# Mutating an antibody Fv against a Microbacterium ACT domain-containing protein

The antibody covers two helices of an ACT domain-containing protein from Microbacterium, along with neighboring loops and part of a strand. This surface combines hydrophobic side chains, charged residues and exposed backbone.

Target: MSAHVVEVVITGHLGPTLSCALDRYDVADRDDGTTSITGLLEDRSELRGLLGVLDDLDIEVVSVNRVTPA

Starting Fv: VH: QVQLVQSGAEVKKPGASVKVSCKASGYTFTDHAINWVRQAPGQGLEWIGVISSRRGESWLDQKFKDRVTITVDKSTSTAYMELSSLRSEDTAVYYCARPSLSHGGMAYWGQGTLVTVSS VL: EIVLTQSPATLSLSPGERATLSCRASESLKSNYISLVNWFQQKPGQPPKLLIHAASKLVSGVPSRFSGSGSGTDFTLTISSLEPEDFAVYFCQQVGPNSATFGGGTKVEIK

Predicted starting complex, target first:
Amino acid sequence: MSAHVVEVVITGHLGPTLSCALDRYDVADRDDGTTSITGLLEDRSELRGLLGVLDDLDIEVVSVNRVTPA
Amino acid sequence: QVQLVQSGAEVKKPGASVKVSCKASGYTFTDHAINWVRQAPGQGLEWIGVISSRRGESWLDQKFKDRVTITVDKSTSTAYMELSSLRSEDTAVYYCARPSLSHGGMAYWGQGTLVTVSS
Amino acid sequence: EIVLTQSPATLSLSPGERATLSCRASESLKSNYISLVNWFQQKPGQPPKLLIHAASKLVSGVPSRFSGSGSGTDFTLTISSLEPEDFAVYFCQQVGPNSATFGGGTKVEIK
Repeated sequence: MSAHVVEVVITGHLGPTLSCALDRYDVADRDDGTTSITGLLEDRSELRGLLGVLDDLDIEVVSVNRVTPA
Repeated sequence: QVQLVQSGAEVKKPGASVKVSCKASGYTFTDHAINWVRQAPGQGLEWIGVISSRRGESWLDQKFKDRVTITVDKSTSTAYMELSSLRSEDTAVYYCARPSLSHGGMAYWGQGTLVTVSS
Repeated sequence: EIVLTQSPATLSLSPGERATLSCRASESLKSNYISLVNWFQQKPGQPPKLLIHAASKLVSGVPSRFSGSGSGTDFTLTISSLEPEDFAVYFCQQVGPNSATFGGGTKVEIK
């Protein structure tokens, strides 16, 4: 895929200590008990890398969406 | 290859401050946070805190909140940990550590900096 | 504050024996917060070496004789058959939302 802003939503909250493991992304805990991880991804291999980190952390992914520019 | 090279050993008197540096190489510095961990002689590991190298925001263990400052200098790819009001029980090896890209655990460690606090 | 209690403090064994190391957390984190348990090996004069992440996932390059298990508050590191290089100190670590607490360590020493 071309470079796009992608949002990955996970179940649970990371808090500041764990958010630093994802330091190159914008991480926001949400009111519904999920967390959004947002960043510019240059290609599919970067997305696979992020999903791999989440899997290694035993984190459940809720959704992966392309974010439309405002 | 990822390397974290720390500043040399320090000997300090009680009440002084110490600032330990951790120079990173082999990766994009702003992609990964830096943790600080210490170990007193013959004792276990104690987490001090973590800093976002991209944002410069830090989070500290409550024990260190009032005495530790963690900073980064992006232009030199270096993290710093300063501990003030030193006591003899602060004698320890101080480590910096970075998470692994693949699993987020602290896989890359500096060589350690011995800080000795003696009167 | 979460406290990690490792037991035993010292485990005296011979090469070829099975080592079982325990790590107990004083409480589980709230259901909305993610918590991770890691295991480290440390030899004298060296920084810690990460062996296991996410309680049970083996780090690349770590021998398969190492395994981790557990959930909630009780976690275990197992070394199925001790090699001479495995005599070291082992630390568990819990990474939570506001802290990354280490246990007190278990020293595995030659009998």

All structures are computed models, and the binding outcomes are predicted from them rather than measured. Numbering is sequential along each chain. Antibody residues are labeled heavy or light, and the reference is the best design so far.

## 1. Heavy S102K, light L36F

Carrying heavy S102K and light L36F, the binder is predicted to bind better than the starting Fv. Heavy 102 in CDR-H3 still only grazes target V53 and D56, and light 36 in CDR-L1 still rests on target L18 and L57. These contacts do not explain the gain. Both mutations enter the reference.

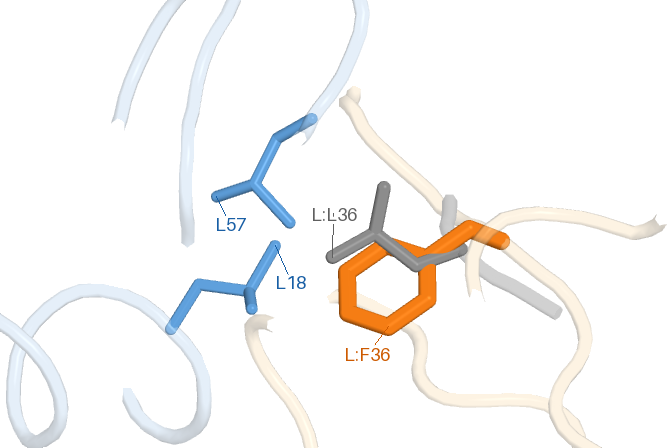
Light L36F beside target L18 and L57, with the old side chain gray, the new one orange and target residues blue. Only one of the repeated predictions is pictured each time, with dashes for its possible hydrogen bonds; the discussion ignores those that don't recur across predictions.

## 2. Heavy S53N, light K57H

The predicted effect of heavy S53N with light K57H is neutral. Heavy 53 bonds to target D23 through its backbone with either side chain. Light H57 in CDR-L2 stays against target D56 and adds a hydrogen bond to its backbone, without net benefit for the pair. The reference stands.

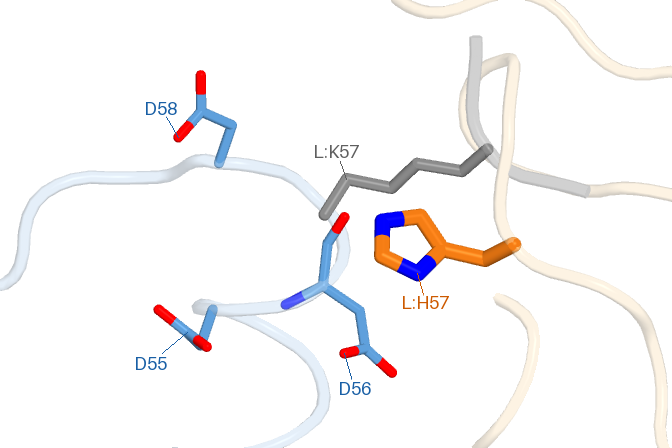
Light K57H near target D55, D56 and D58.

## 3. Heavy D31L and G104L

Heavy D31L and G104L may strengthen binding relative to the reference, according to the model. Heavy 31 in CDR-H1 keeps touching target R24 but loses their salt bridge, and heavy R55 loses its bridge to target D26. Heavy L104 reaches target L22 and V53, where glycine makes no steady contact. Burying this hydrophobic surface plausibly outweighs the losses, although neither mutation is tested alone. Both carry forward.

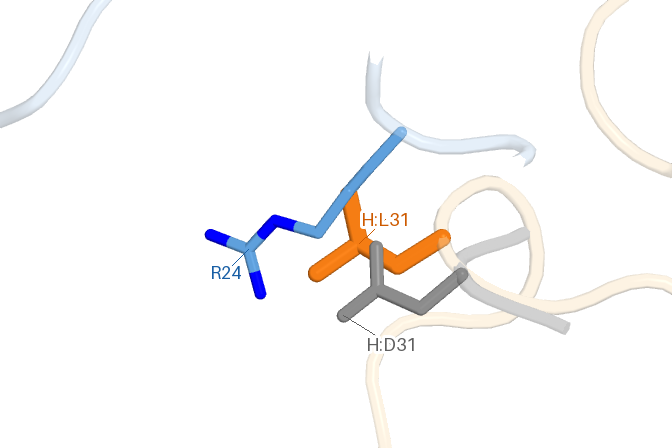
Heavy D31L beside target R24.

## 4. Heavy L31D, light N32G, V95I and P97E

The modeled complex suggests that heavy L31D with light N32G, V95I and P97E tightens binding. The restored heavy D31 regains its salt bridge to target R24 and adds a backbone hydrogen bond. Light G32 gives up a side-chain bond to target H13 but keeps the backbone pairing. In CDR-L3, light I95 preserves packing against target L18, and light E97 preserves backbone bonds to target T17. No single mutation can take the credit, and all four are kept.

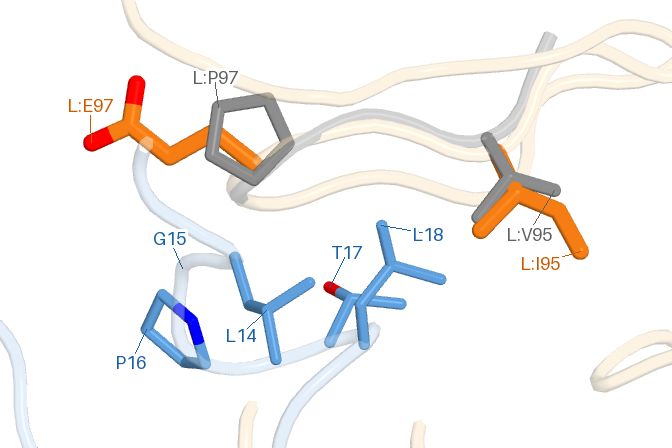
Light P97E and V95I alongside target L14 through L18.

## 5. Heavy S52G

With heavy S52G, the binder is expected to bind like the reference. This CDR-H2 position loses its hydrogen bond to target D23, but the backbone of heavy R55 gains one. Glycine may let the loop adjust and compensate. The reference keeps serine.

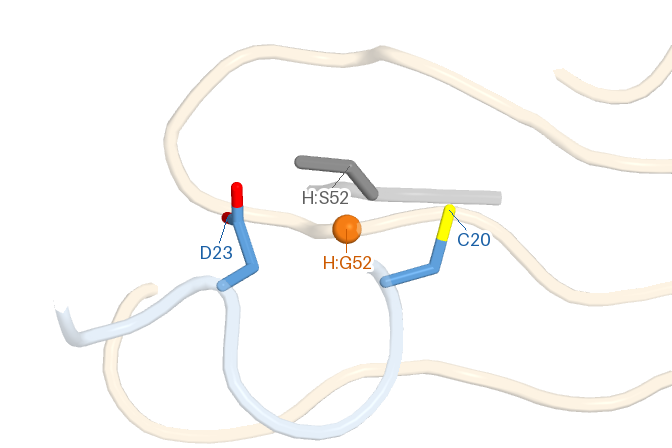
Heavy S52G near target C20 and D23.

## 6. Heavy H32F, V50P and K102P, light K57A

The computed effect of heavy H32F, V50P and K102P with light K57A is a reduction in binding. Light A57 loses lysine's contact with target D56. Heavy P50 still meets target C20, while heavy F32 and P102 remain peripheral. The lost packing or backbone strain from the prolines could be responsible, and none of the mutations is kept.

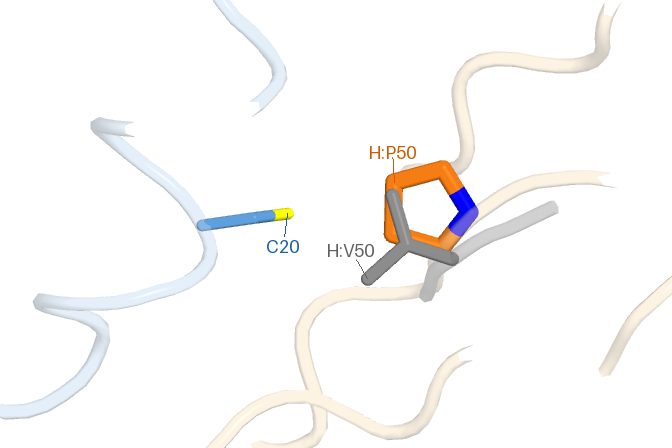
Heavy V50P beside target C20.

## 7. Light Y33F and S99V

Light Y33F and S99V may leave predicted binding equal to that of the reference. Either ring at light 33 lies against target H13 and G15, and light 99 bonds to target T17 through its backbone. Both hydroxyls therefore appear dispensable. The reference is unchanged.

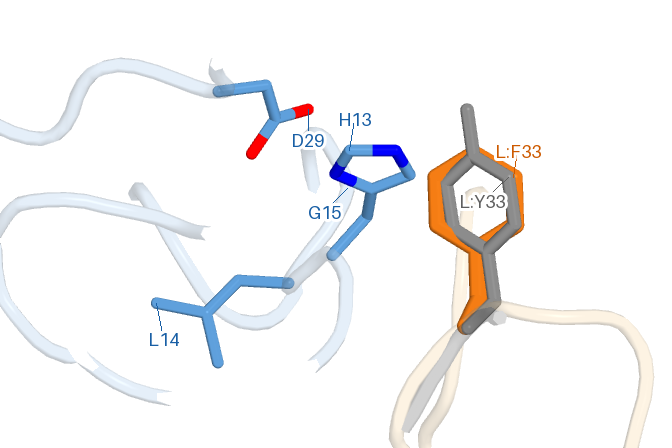
Light Y33F near target H13, L14, G15 and D29.

## 8. Heavy S52A

The model suggests that heavy S52A loosens binding. The hydrogen bond to target D23 disappears and heavy L101 loses contact with target R24, although heavy R55 gains a salt bridge to target D26. Since glycine is tolerated, the missing bond alone is not a sufficient explanation. Alanine may hinder the adjustment that glycine allows, and serine stays.

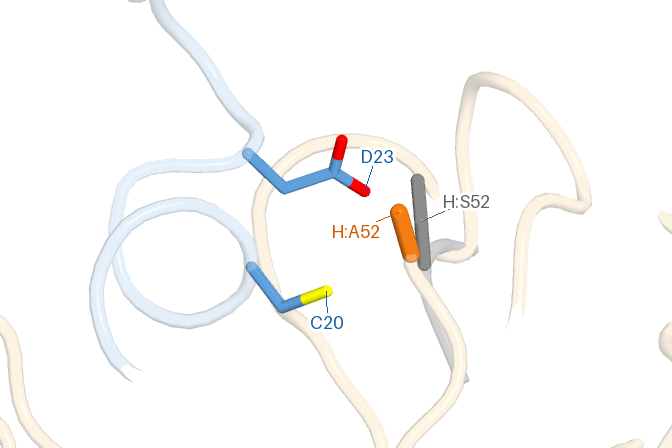
Heavy S52A near target C20 and D23.

## 9. Heavy R54H, W59D and H103Y, light H53R

Carrying heavy R54H, W59D and H103Y with light H53R, the binder is predicted to bind far worse than the reference. Heavy H54 lacks arginine's salt bridge to target D26 and its side-chain bonds to the backbone of target D23 and Y25. Heavy D59 trades packing against target C20 for a hydrogen bond to target T17, and heavy Y103 makes no lasting contact. Light R53 gains a salt bridge to target D56. The CDR-H2 losses are a likely cause, though not isolated, and the set is dropped.

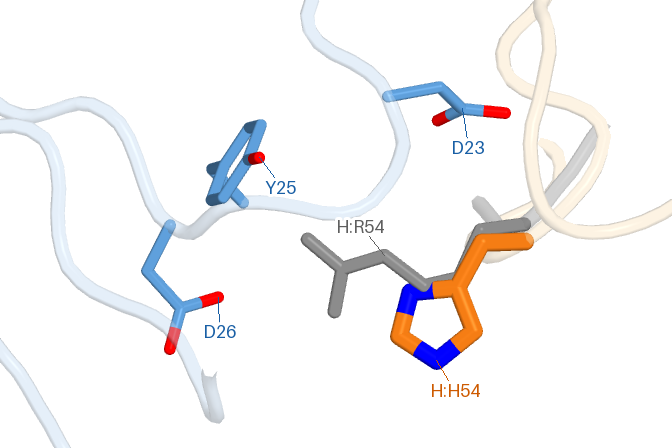
Heavy R54H beside target D23, Y25 and D26.

## 10. Light F36L

The predicted effect of the reversion light F36L is an improvement. Leucine covers target L18 and L57 as phenylalanine does, while light I34, light I95 and heavy A33 gain packing against target H13, T17 and D23, respectively. The smaller side chain may let the surfaces settle closer. This hints that heavy S102K drives the gain in design 1, although the surrounding sequence differs. Leucine returns to the reference.

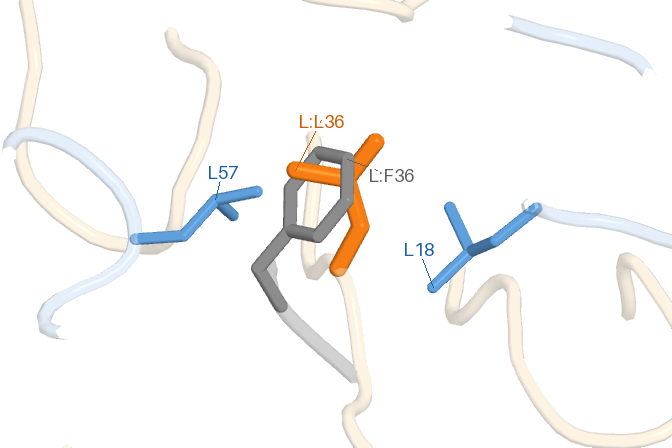
Light F36L beside target L18 and L57.

## 11. Light K30P

Light K30P may make the binder more potent than the reference, as modeled. Neither residue holds a steady contact with the target, but light A54 now meets target D56 and light E97 gains a backbone hydrogen bond to target T17. Proline might act indirectly by stiffening CDR-L1 in a suitable shape. The mutation is retained.

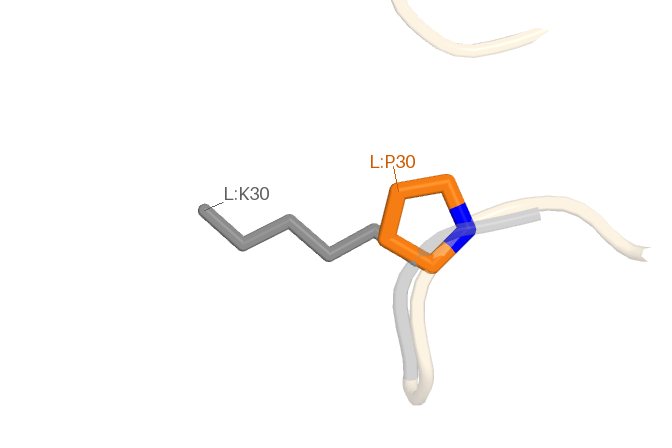
Light K30P, with no target residue close enough to be drawn.

## 12. Heavy P99I

The modeled complex suggests that heavy P99I greatly loosens binding. Isoleucine still touches target A21, but heavy L104 shifts from target A21 to L57, and heavy A33 and W47 lose packing against target D23 and T17, respectively. Proline probably shapes the base of CDR-H3 and positions its neighbors. It remains in the reference.

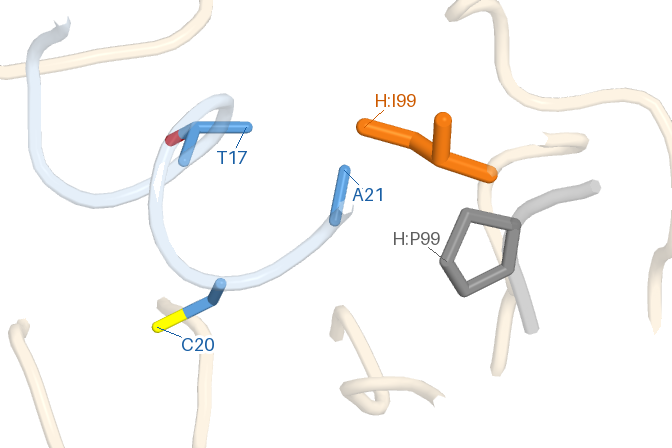
Heavy P99I near target T17, C20 and A21.

## 13. Heavy K102Y

With heavy K102Y, the binder is expected to bind far worse than the reference. Tyrosine merely brushes target G49 and V53, much as lysine brushes V53, while heavy L101 loses contact with target L22. The ring may disturb CDR-H3, but the contacts hardly account for so large a drop. Lysine stays.

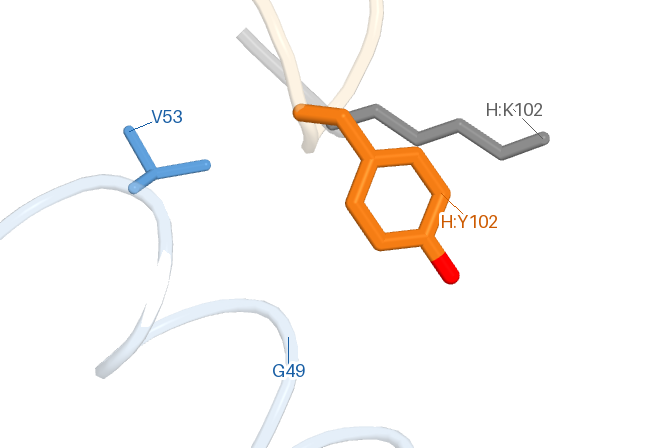
Heavy K102Y near target G49 and V53.

## 14. Heavy L104W

The computed effect of heavy L104W is weaker binding. Tryptophan keeps leucine's contacts with target A21, L22 and V53 and extends to target L54, L57 and I59. However, heavy L101, light L36 and light H53 lose packing against target L22, L57 and D56, respectively. The large ring seems to gain its contacts by crowding out its neighbors, and it is not adopted.

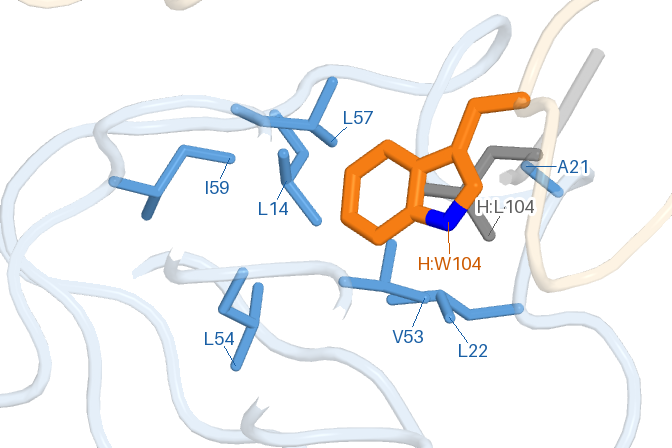
Heavy L104W among target L14, A21, L22, V53, L54, L57 and I59.

## 15. Heavy S53L and L104I

Heavy S53L and L104I may lower predicted affinity relative to the reference. Heavy L53 keeps the backbone bond to target D23. Heavy I104 retains target V53 but exchanges target A21 and L22 for L57, and heavy L101 also leaves target L22. Isoleucine's branch near the backbone may fit this patch poorly, though a cost from heavy S53L cannot be excluded. Neither is kept.

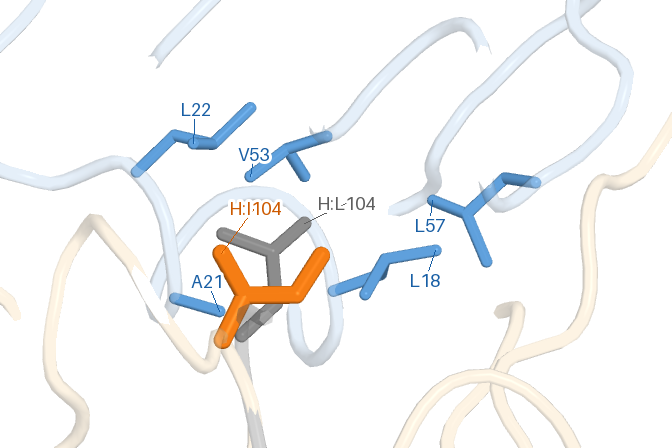
Heavy L104I among target L18, A21, L22, V53 and L57.

## 16. Heavy V50Y

The model suggests that heavy V50Y loosens binding. Tyrosine keeps valine's contact with target C20, packs against target P16 and hydrogen-bonds to its backbone. Heavy W59 meanwhile loses contact with target C20, suggesting that the two rings compete for space. Valine is retained.

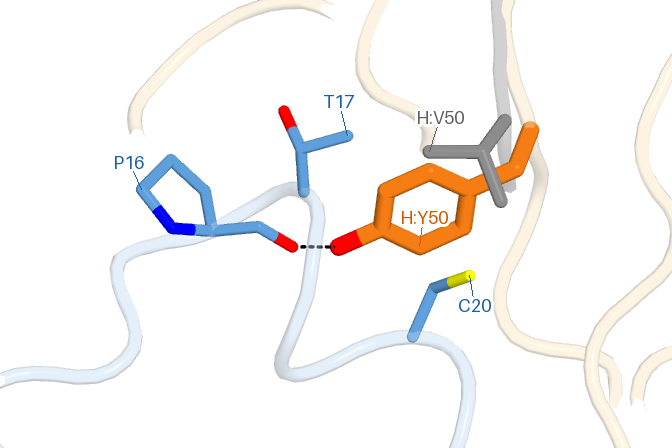
Heavy V50Y near target P16, T17 and C20.

## The resulting design

Design 11 is the best overall and is predicted to bind far better than the starting Fv, with a confidently modeled interface. It carries heavy S102K and G104L, and light K30P, N32G, V95I and P97E.

Final Fv: VH: QVQLVQSGAEVKKPGASVKVSCKASGYTFTDHAINWVRQAPGQGLEWIGVISSRRGESWLDQKFKDRVTITVDKSTSTAYMELSSLRSEDTAVYYCARPSLKHLGMAYWGQGTLVTVSS VL: EIVLTQSPATLSLSPGERATLSCRASESLPSGYISLVNWFQQKPGQPPKLLIHAASKLVSGVPSRFSGSGSGTDFTLTISSLEPEDFAVYFCQQIGENSATFGGGTKVEIK

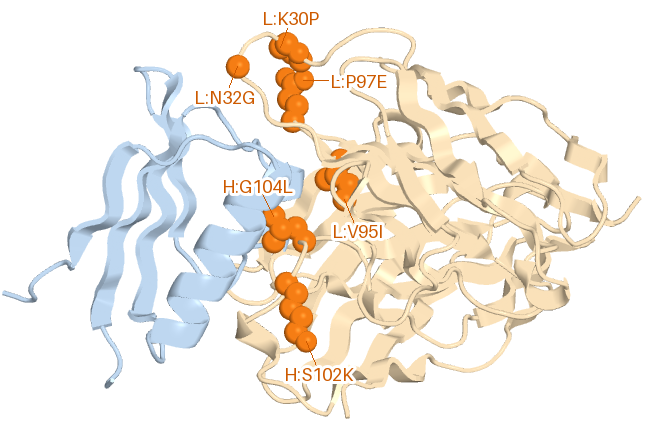
The final complex, with the target pale blue, the binder pale orange and side chains that differ from the start as orange spheres.

## What this target wants from a binder

The predictions favor medium-sized aliphatic side chains over the hydrophobic surface: heavy L104 on target A21, L22 and V53, light L36 on target L18 and L57, and heavy V50 sharing target C20 with the aromatic heavy W59.

Along the charged edge, the favored designs pair heavy D31 with target R24, heavy R54 with target D26, and heavy S52 and R55 with target D23. Light G32 and I34 hold target H13, and light E97 and S99 hold target T17, through backbone bonds that survive the substitutions tried. The models also favor heavy P99, heavy K102 and light P30, possibly for their influence on loop shape.

The predictions argue against aromatic replacements at heavy 50, 102 and 104 or light 36, alanine at heavy 52 and isoleucine at heavy 99. Less certainly, they disfavor replacing heavy R54 and W59. Added contacts appear most useful when they leave neighboring packing intact.